The target is a tyrosine-type recombinase/integrase from Pseudomonadota, possibly a single domain of it, and belongs to a family of enzymes that cut and rejoin DNA. The site spans several helices and loops, with both polar and hydrophobic residues.

Target sequence: MRRFLRFLHWANLNDLDLARFVPRTPCYRLAHLPRQLGWEDIRKAIDAIDPATPTGSRDRAILLLLATTGIRNKELRSLVLEDIRWRDAQVRIRRTKARRDRSVPLTQEAGKALADYVLRARPDCRSRRVFLVHLPPVRPIDGSTNISRIVRSALQRAGIVLNGPIGAHLIRHSLATHLVNRRRPINEIADLLGHRSIDTTAIYVKVAVSQLAEVALPFPGDA

The starting design is a 64-residue minibinder with two helices joined by a loop: GEEERIELAEAVLEMLKQDYIQAFFQAIYDLEDGDDPEEAFRDYQKDLRELEEELEAFLEAFNA

Co-folded model of the target and the binder:
């Protein structure tokens, strides 16, 4: 905390553009529409990862899981090996305290990438957590920034440049928007993503409508 | 050369700046998703401690 606050003070004194590094207060207070990736960009980012290295195998499994299930950063980090229901093609998403556990489908591609990591690339570790830091000492990924770096690096490697925060939430939001655009029932999207209320899913509906309005021309039969 | 060394250091510091910003946004996203505020704050503090350790290690290596 103290060093971060000193960094912000130093950056301000050196006339750096702090707007690039700190979220704008109006964006948080005014409920600006969330940003998302196009689905093709997510595919490009996944395909740009070299799966031949242990770290590449892990990162590919992480991105495929985020893109197909929309799980949260914390949920991804908390996954244990026993949560992967291979025979049922399901993943159990555990919740602490008042939230309920849920199960999400494990796609064939995500399942293969996950198996490749667990069986061939994941180092030996006492922890049962699926995703590990590989640089010794081998340990679970506990920091949210590790996941955010993985997402950011994959996008950068694919030549995708975005302003603003990049991490698991961006992938999750993009999946929600994609499912809305494919006219999936809102309650099914909410169940997949583990929203406490339908109102959170309604935010993604507003985003999809706004994006259509930005590029809309009269459809045949409307004029 | 020295110019290349400085450019590398600026790239590392830029990466760490983005990580500090993203840690803050991750805490906001956790709260918006209905996480317990004390848990979200503890997770944020953990992220900051890890980033502080990385910054310290970088500065030590750069100034050695």
């Amino acid at each position: 905390m103290r060093r971060f606050l000193r960094f912000l003070h130093w950056a301000n004194l050196n006339d750096l553009d702090l707007a690039r590094f700190v979220p704008r207060t109006p964006c948080y207070r005014l409920a600006h529409l969330p940003r998302q990736l196009g689905w093709e960009d997510i595919r490009k980012a996944i395909d740009a990862i070299d799966p031949a290295t242990p770290t590449g195998s892990r990162d590919r499994a992480i991105l495929l899981l985020l893109a197909t299930t929309g799980i949260r950063n914390k949920e991804l980090r908390s996954l244990v090996l026993e949560d992967i229901r291979w025979r049922d093609a399901q993943v159990r998403i555990r919740r602490t305290k008042a939230r309920r556990d849920r199960s999400v489908p494990l796609t064939q591609e995500a399942g293969k990438a996950l198996a490749d990591y667990v069986l061939r690339a994941r180092p030996d570790c006492r922890s049962r957590r699926v995703f590990l830091v590989h640089l010794p000492p081998v340990r679970p990924i506990d920091g949210s920034t590790n996941i955010s770096r993985i997402v950011r690096s994959a996008l950068q490697r694919a030549g995708i440049v975005l302003n603003g925060p990049i991490g698991a939430h961006l992938i999750r939001h993009s999946l929600a928007t994609h499912l809305v655009n494919r006219r999936r029932p809102i309650n099914e999207i909410a169940d997949l993503l583990g929203h406490r209320s339908i109102d959170t899913t309604a935010i993604y509906v507003k985003v999809a409508v706004s994006q259509l309005a930005e590029v809309a021309l009269p459809f045949p039969g409307d004029a | 050369g020295e110019e290349e060394r400085i450019e590398l250091a600026e790239a590392v510091l830029e990466m760490l700046k983005q990580d500090y910003i993203q840690a803050f946004f991750q805490a906001i996203y956790d709260l918006e998703d209905g996480d317990d505020p004390e848990e979200a704050f503890r997770d944020y503090q953990k992220d900051l401690r890890e980033l502080e350790e990385e910054l310290e290690a970088f500065l030590e290596a750069f100034n050695a």

All structures and binding changes here come from computation, not from laboratory measurement. Each trial mutates the binder and is compared with the parent sequence, the best design up to that point.

## Trial 1: Tyr44

With glutamate in place of Tyr44, in the binder's second helix, the modelled interface deteriorates sharply. The tyrosine has no steady target contact, yet the variant cannot be placed reliably. The ring may support the binder's own packing, so it stays.

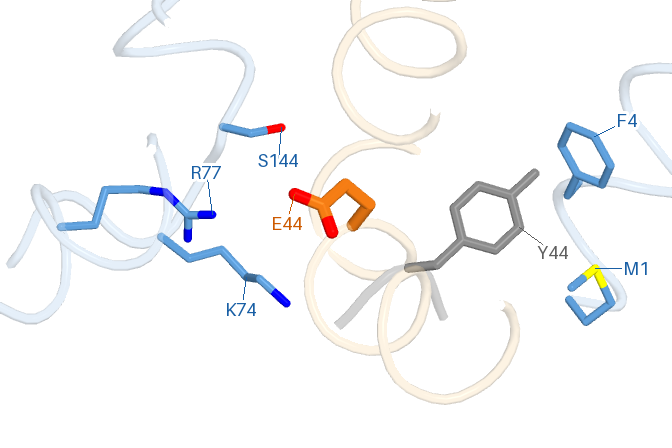
Glutamate in place of Tyr44 near target Phe4, Lys74 and Ser144, with the old side chain gray, the new one orange and target residues blue. Each close-up shows one of several predicted models, with close polar atoms joined by dashes; the text goes by what most predictions agree on, which may be fewer bonds.

## Trial 2: Glu56

Phenylalanine in place of Glu56, further along that helix, leaves predicted affinity essentially unchanged. The pose moves, but neither side chain engages the target consistently, and the glutamate remains.

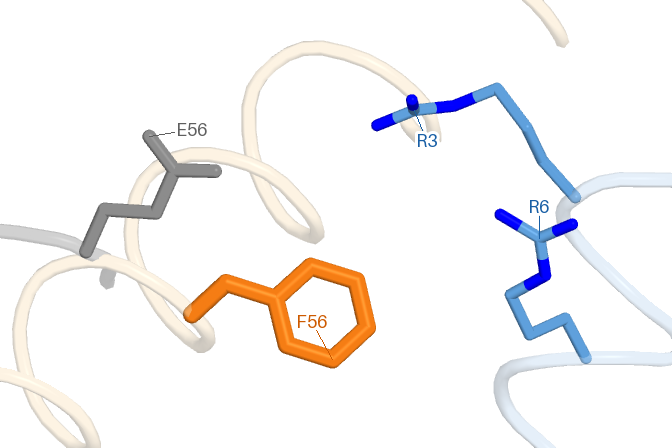
Phenylalanine in place of Glu56, with target Arg3 and Arg6.

## Trial 3: Ala27

Phenylalanine in place of Ala27, in the first helix, is predicted to improve binding. Neither residue makes a lasting contact, but the binder repositions and its Gln22 now rests against target Pro165 and Ile166. The benefit may therefore be indirect. Phe27 joins the parent sequence.

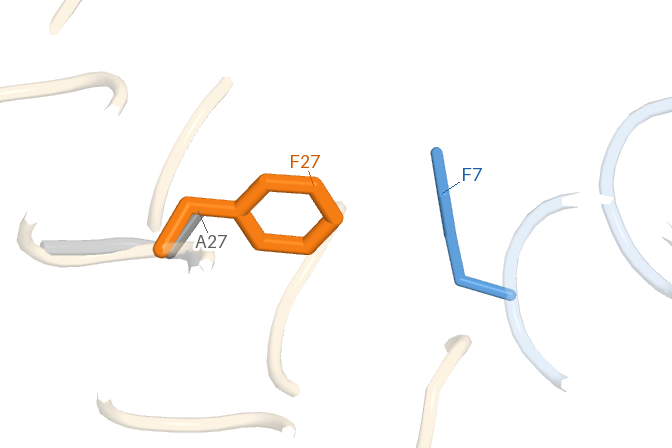
Phenylalanine in place of Ala27 near target Phe7, with the old binder overlaid on the new pose.

## Trial 4: Glu32

Computed binding goes down with alanine in place of Glu32, near the end of the first helix. The variant has no dependable pose, which the contacts do not explain, since the glutamate has no steady partner here. Glu32 is retained.

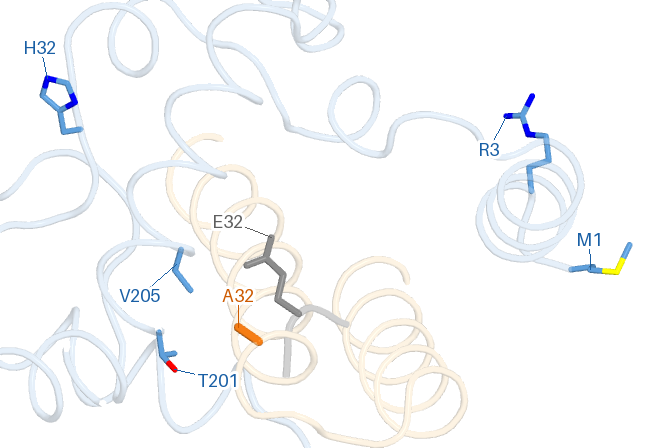
Alanine in place of Glu32, with target Met1, Arg3 and Thr201.

## Trial 5: Gln22

With aspartate in place of Gln22, in the first helix, predicted affinity increases. The shorter side chain gives up packing against target Pro165 and Ile166 but still touches Ser148 and hydrogen-bonds to the Ile166 backbone. It also takes over the salt bridge to target Arg152 from binder Asp19, while binder Gln18 gains a hydrogen bond to that arginine. A carboxylate seems well suited to serving both backbone and arginine, and Asp22 is carried forward.

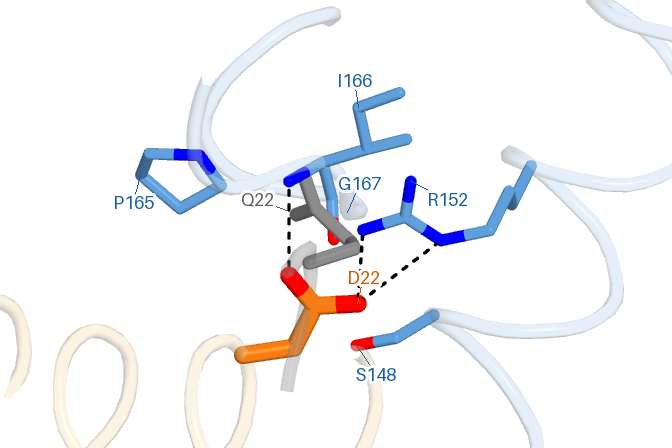
Aspartate in place of Gln22, with target Ser148, Arg152 and Ile166.

## Trial 6: Ile21

Leucine in place of Ile21, in the first helix, makes little difference to computed binding. As the pose changes, packing against target Leu18 and Phe21 gives way to packing against Pro23, Thr25 and Leu30. One hydrophobic contact apparently substitutes for another, and the mutation is not adopted.

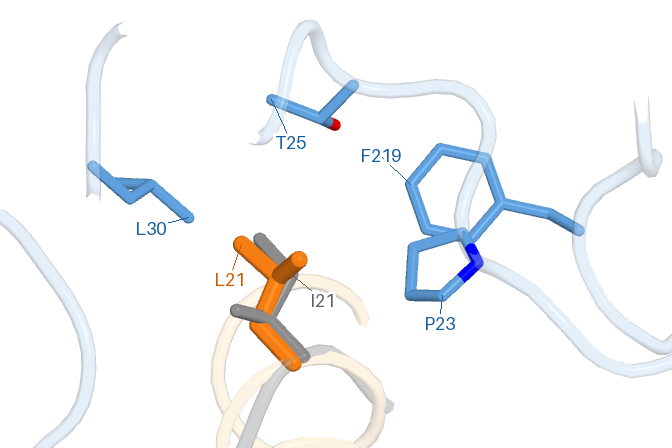
Leucine in place of Ile21 near target Pro23, Thr25 and Leu30, with the old binder overlaid on the new pose.

## Trial 7: Asp19

The modelled interface deteriorates with alanine in place of Asp19, also in the first helix. Aspartate packs and forms a salt bridge with target Arg149, whereas alanine only grazes it and Thr145. In the altered pose, binder Phe24, Phe27 and Ile28 reach target Pro23, Phe7 and Phe4 respectively, but this seemingly cannot repay the lost charge pairing. Asp19 stays.

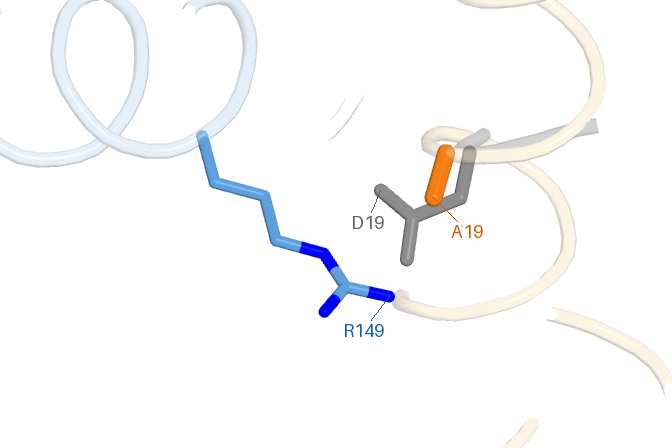
Alanine in place of Asp19 beside target Arg149, with the old binder overlaid on the new pose.

## Trial 8: Leu16 and Gly34

Computed binding goes up with phenylalanine in place of Leu16, in the first helix, and glutamate in place of Gly34, in the loop. Position 16 only brushes target Arg149 either way. Glycine's backbone hydrogen bond to target Arg196 is replaced by glutamate packing against it, and as the binder resettles, its Asp36 pairs with target Lys97. A more acidic loop plausibly suits these basic surroundings, though neither mutation is isolated. Both enter the parent sequence.

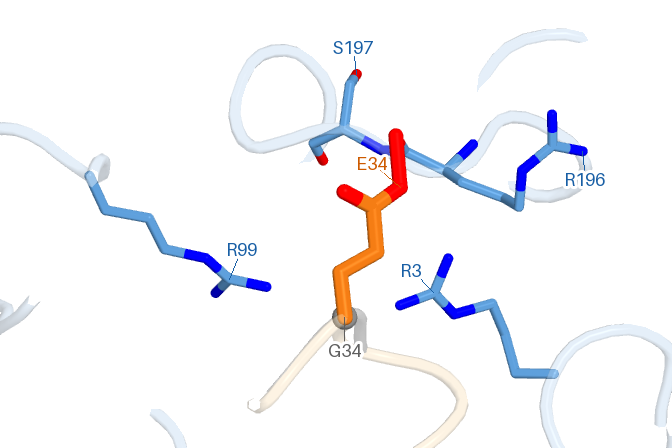
Glutamate in place of Gly34 near target Arg99, Arg196 and Ser197, with the old binder overlaid on the new pose.

## Trial 9: Asp22

With asparagine in place of Asp22, predicted affinity decreases. The amide keeps the contact with target Ser148 and the hydrogen bond to the Ile166 backbone, and even packs against Ile166, but the Arg152 salt bridge disappears. Aspartate now outperforms both glutamine and the similarly sized asparagine, which points to its charge. It is kept.

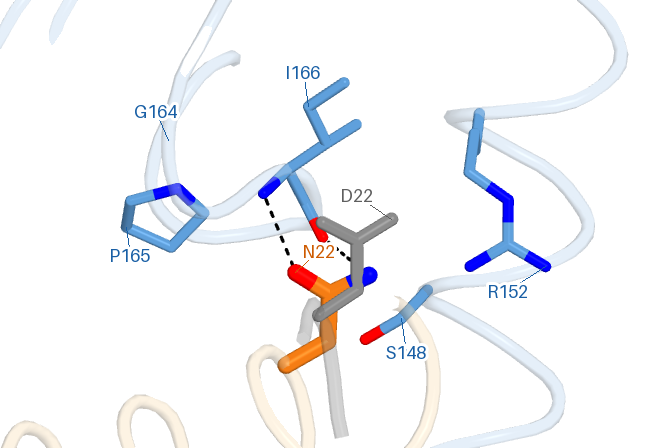
Asparagine in place of Asp22, with target Ser148, Arg152 and Ile166.

## Trial 10: Phe25 and Asp33

Methionine in place of Phe25 and tyrosine in place of Asp33, both in the first helix, are predicted to impair binding severely. Methionine preserves the contact with target Pro165 and adds Tyr28. Tyrosine lies against target His195 and Thr200 in a shifted pose, abandoning aspartate's salt bridge to Arg72 and backbone hydrogen bond to Arg99. Those losses are a plausible cause, but the methionine could contribute. Neither is kept.

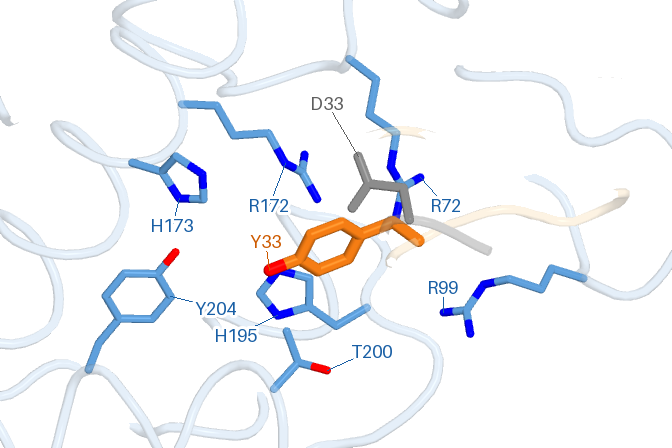
Tyrosine in place of Asp33, with target Arg72, Arg99, His195 and Thr200.

## Trial 11: Phe24, Asp33, Asp35 and Glu39

With leucine in place of Phe24, serine in place of Asp33, glutamine in place of Asp35 and phenylalanine in place of Glu39, computed binding goes down steeply. No reliable pose emerges. In the parent sequence, Phe24 just skims target Phe21, while the acids in and around the loop pair with target Arg72, Arg95 and Lys74 respectively. Removing so much complementary charge probably matters, although no single mutation can be blamed. All are discarded.

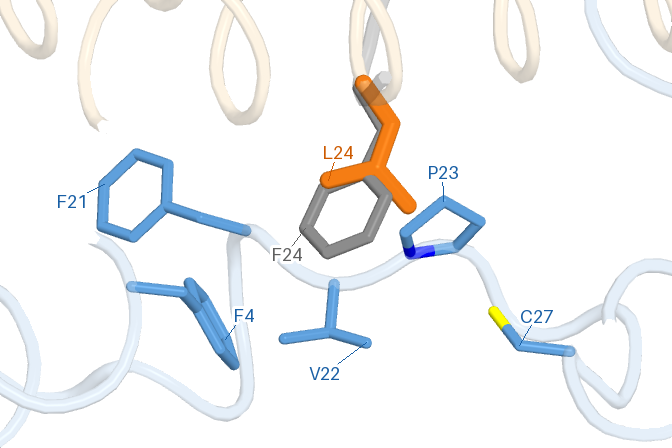
Leucine in place of Phe24 near target Phe4, Phe21 and Pro23, with the variant overlaid on the earlier pose.

## Trial 12: Glu14

Predicted affinity holds level with asparagine in place of Glu14, in the first helix. Neither residue has a steady target partner, and the salt bridge from binder Asp36 to target Lys97 lapses at no evident cost. The parent sequence stands.

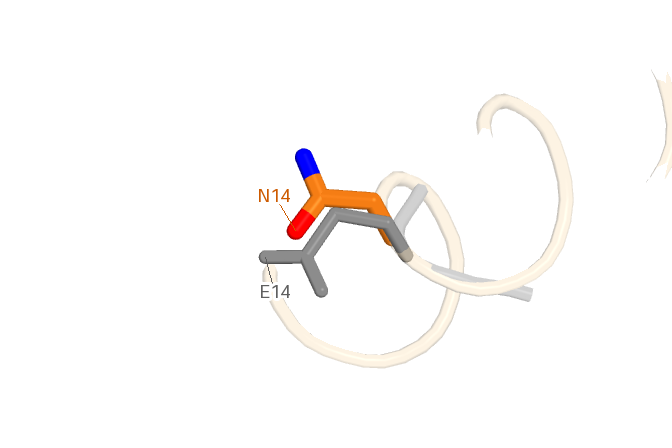
Asparagine in place of Glu14, with no target residue close enough to draw.

## Trial 13: Glu14, Ile21, Leu48 and Glu52

With asparagine in place of Glu14, threonine in place of Ile21, valine in place of Leu48 and aspartate in place of Glu52, the modelled interface improves. None of the replaced residues has a steady contact in the current parent sequence, nor do Asn14 and Thr21. In the second helix, however, Val48 now packs against target Phe21 and Asp52 forms a salt bridge with target Arg20.

Elsewhere, binder Phe27 meets target Phe4, and binder Glu32 reaches target Met1 and the Arg2 backbone, while binder Asp33 loses its Arg72 salt bridge. Broader coverage of the target's N-terminal region may explain the gain. Asn14 is neutral alone, and the other mutations cannot be separated. All four are carried forward.

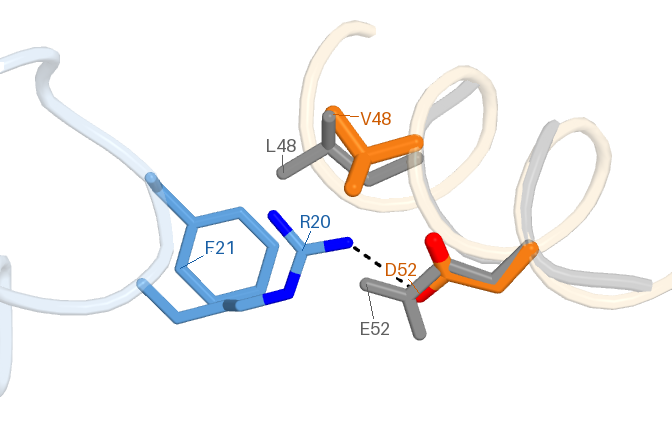
Valine in place of Leu48 and aspartate in place of Glu52, with target Arg20 and Phe21.

## Trial 14: Glu56

Lysine in place of Glu56 leaves computed binding about where it is. Like glutamate and phenylalanine, it finds no lasting partner, suggesting that this position lies outside the interface. Glu56 remains.

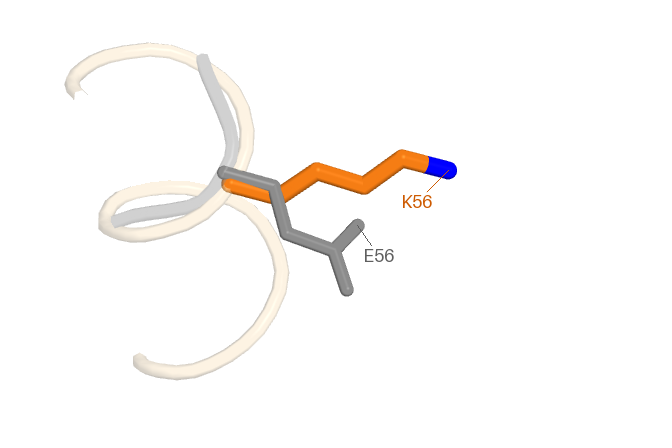
Lysine in place of Glu56, with no target residue within drawing range.

## Trial 15: Glu50

The modelled interface hardly changes with aspartate in place of Glu50, in the second helix. Shortening the side chain removes only a glancing contact with target Gly143, and the mutation is set aside.

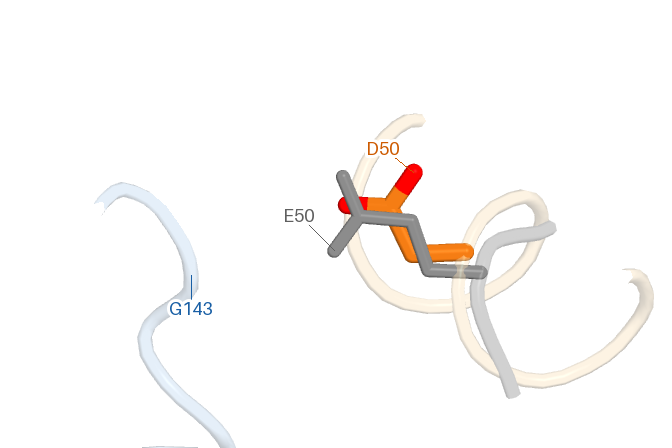
Aspartate in place of Glu50, with target Gly143.

## Trial 16: Asp22, Phe24, Phe25 and Glu34

With methionine in place of Asp22, tyrosine in place of Phe24, lysine in place of Phe25 and glycine in place of Glu34, predicted affinity decreases greatly. Methionine packs in the same spot but forfeits the bonds to target Arg152 and the Ile166 backbone. Tyr24 keeps target Pro23 but loses Phe4 and Tyr28, while Lys25 keeps target Pro165 but loses Tyr28 and Ala31.

In the parent sequence, Glu34 pairs with target Arg99, packs against His195 and hydrogen-bonds to Thr200 and the backbone of Arg196 and Ser197; glycine gives up nearly all of this. The binder also shifts, pulling its Phe27, Ile28 and Leu31 from target Phe4 and Phe7. Renewed salt bridges from binder Asp19 to target Arg152 and binder Asp33 to target Arg72 apparently cannot compensate. The damage cannot be assigned to one mutation, and none is kept.

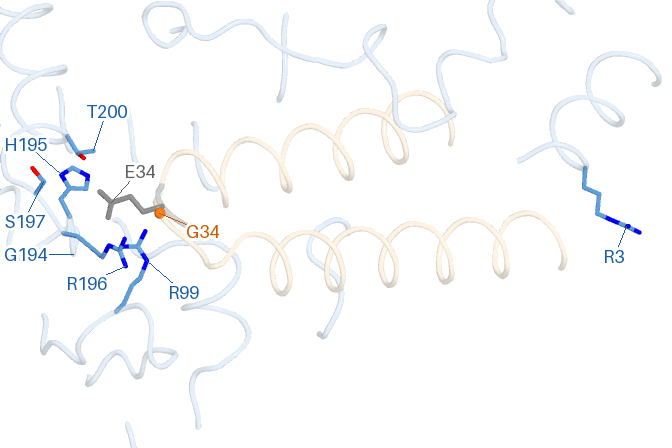
Glycine in place of Glu34, with target Arg99, His195, Arg196, Ser197 and Thr200.

## Trial 17: Phe16

Tyrosine in place of Phe16 is predicted to improve binding. Both rings make only fleeting contact with target Arg149, so the contacts offer no explanation for the gain. Tyr16 joins the parent sequence.

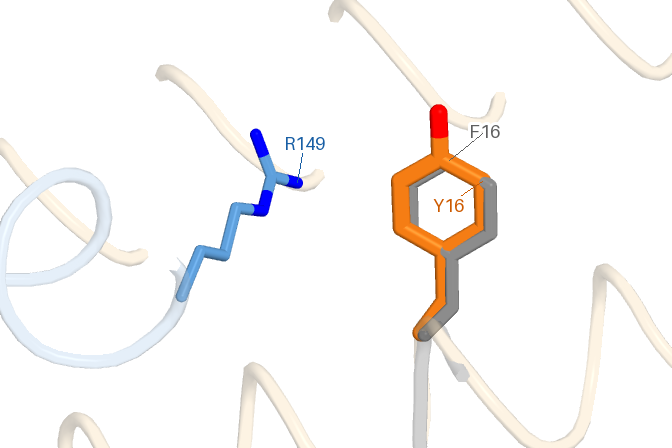
Tyrosine in place of Phe16, with target Arg149.

## Trial 18: Gln26

With leucine in place of Gln26, in the first helix, predicted affinity is much the same. Leucine still packs against target Asn73 but cannot hydrogen-bond to it, suggesting that this bond is dispensable. Binder Asp33 gains a backbone hydrogen bond to target Arg99, while binder Asp47 loses one to the target Ser144 backbone. Gln26 stays.

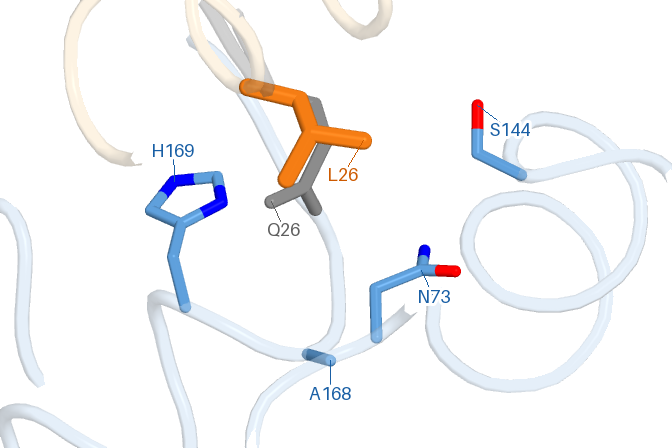
Leucine in place of Gln26, with target Asn73, Ser144 and His169.

## What the target wants

The best design comes from trial 17 and carries Asn14, Tyr16, Thr21, Asp22, Phe27, Glu34, Val48 and Asp52. Its interface is confidently modelled, and its predicted binding is far better than at the start.

Final sequence: GEEERIELAEAVLNMYKQDYTDAFFQFIYDLEDEDDPEEAFRDYQKDVRELDEELEAFLEAFNA

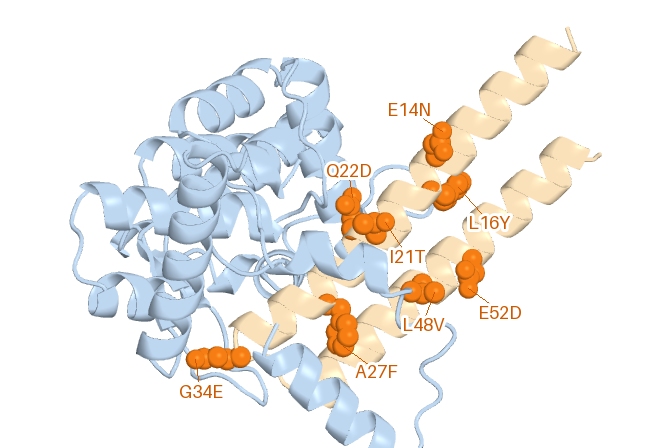
The final complex, with the target pale blue, the binder pale orange and side chains that differ from the start as orange spheres.

The predictions favor acids facing the target's basic residues. The clearest cases are binder Asp22, linking target Arg152 and the Ile166 backbone, and binder Asp19, facing target Arg149. Grouped mutations also support an acidic binder loop and flanks: Asp33 finally pairs with target Arg172, Glu34 sits against target residues 195–197 and Thr200, and Asp35 and Glu39 meet target Lys74. Binder Asp52 adds a salt bridge to target Arg20.

Hydrophobic side chains suit the rest. Binder Phe24, Phe27, Ile28 and Leu31 cover the patch around target Phe4 and Phe7, binder Phe25 rests on target Pro165, and binder Phe41 and Val48 pack against target Phe21. Tyrosine is preferred at binder position 16, for unclear reasons, while positions 14, 26, 50 and 56 tolerate the substitutions tried.

The predictions argue against neutralizing Asp19 or Asp22, stripping acids from the loop region, and assuming that a residue without contacts is expendable. Binder Glu32 and Tyr44 both look idle when their replacement is computed to hurt, yet in the final model they hydrogen-bond to the target's backbone, at its N-terminus and at Phe21 respectively.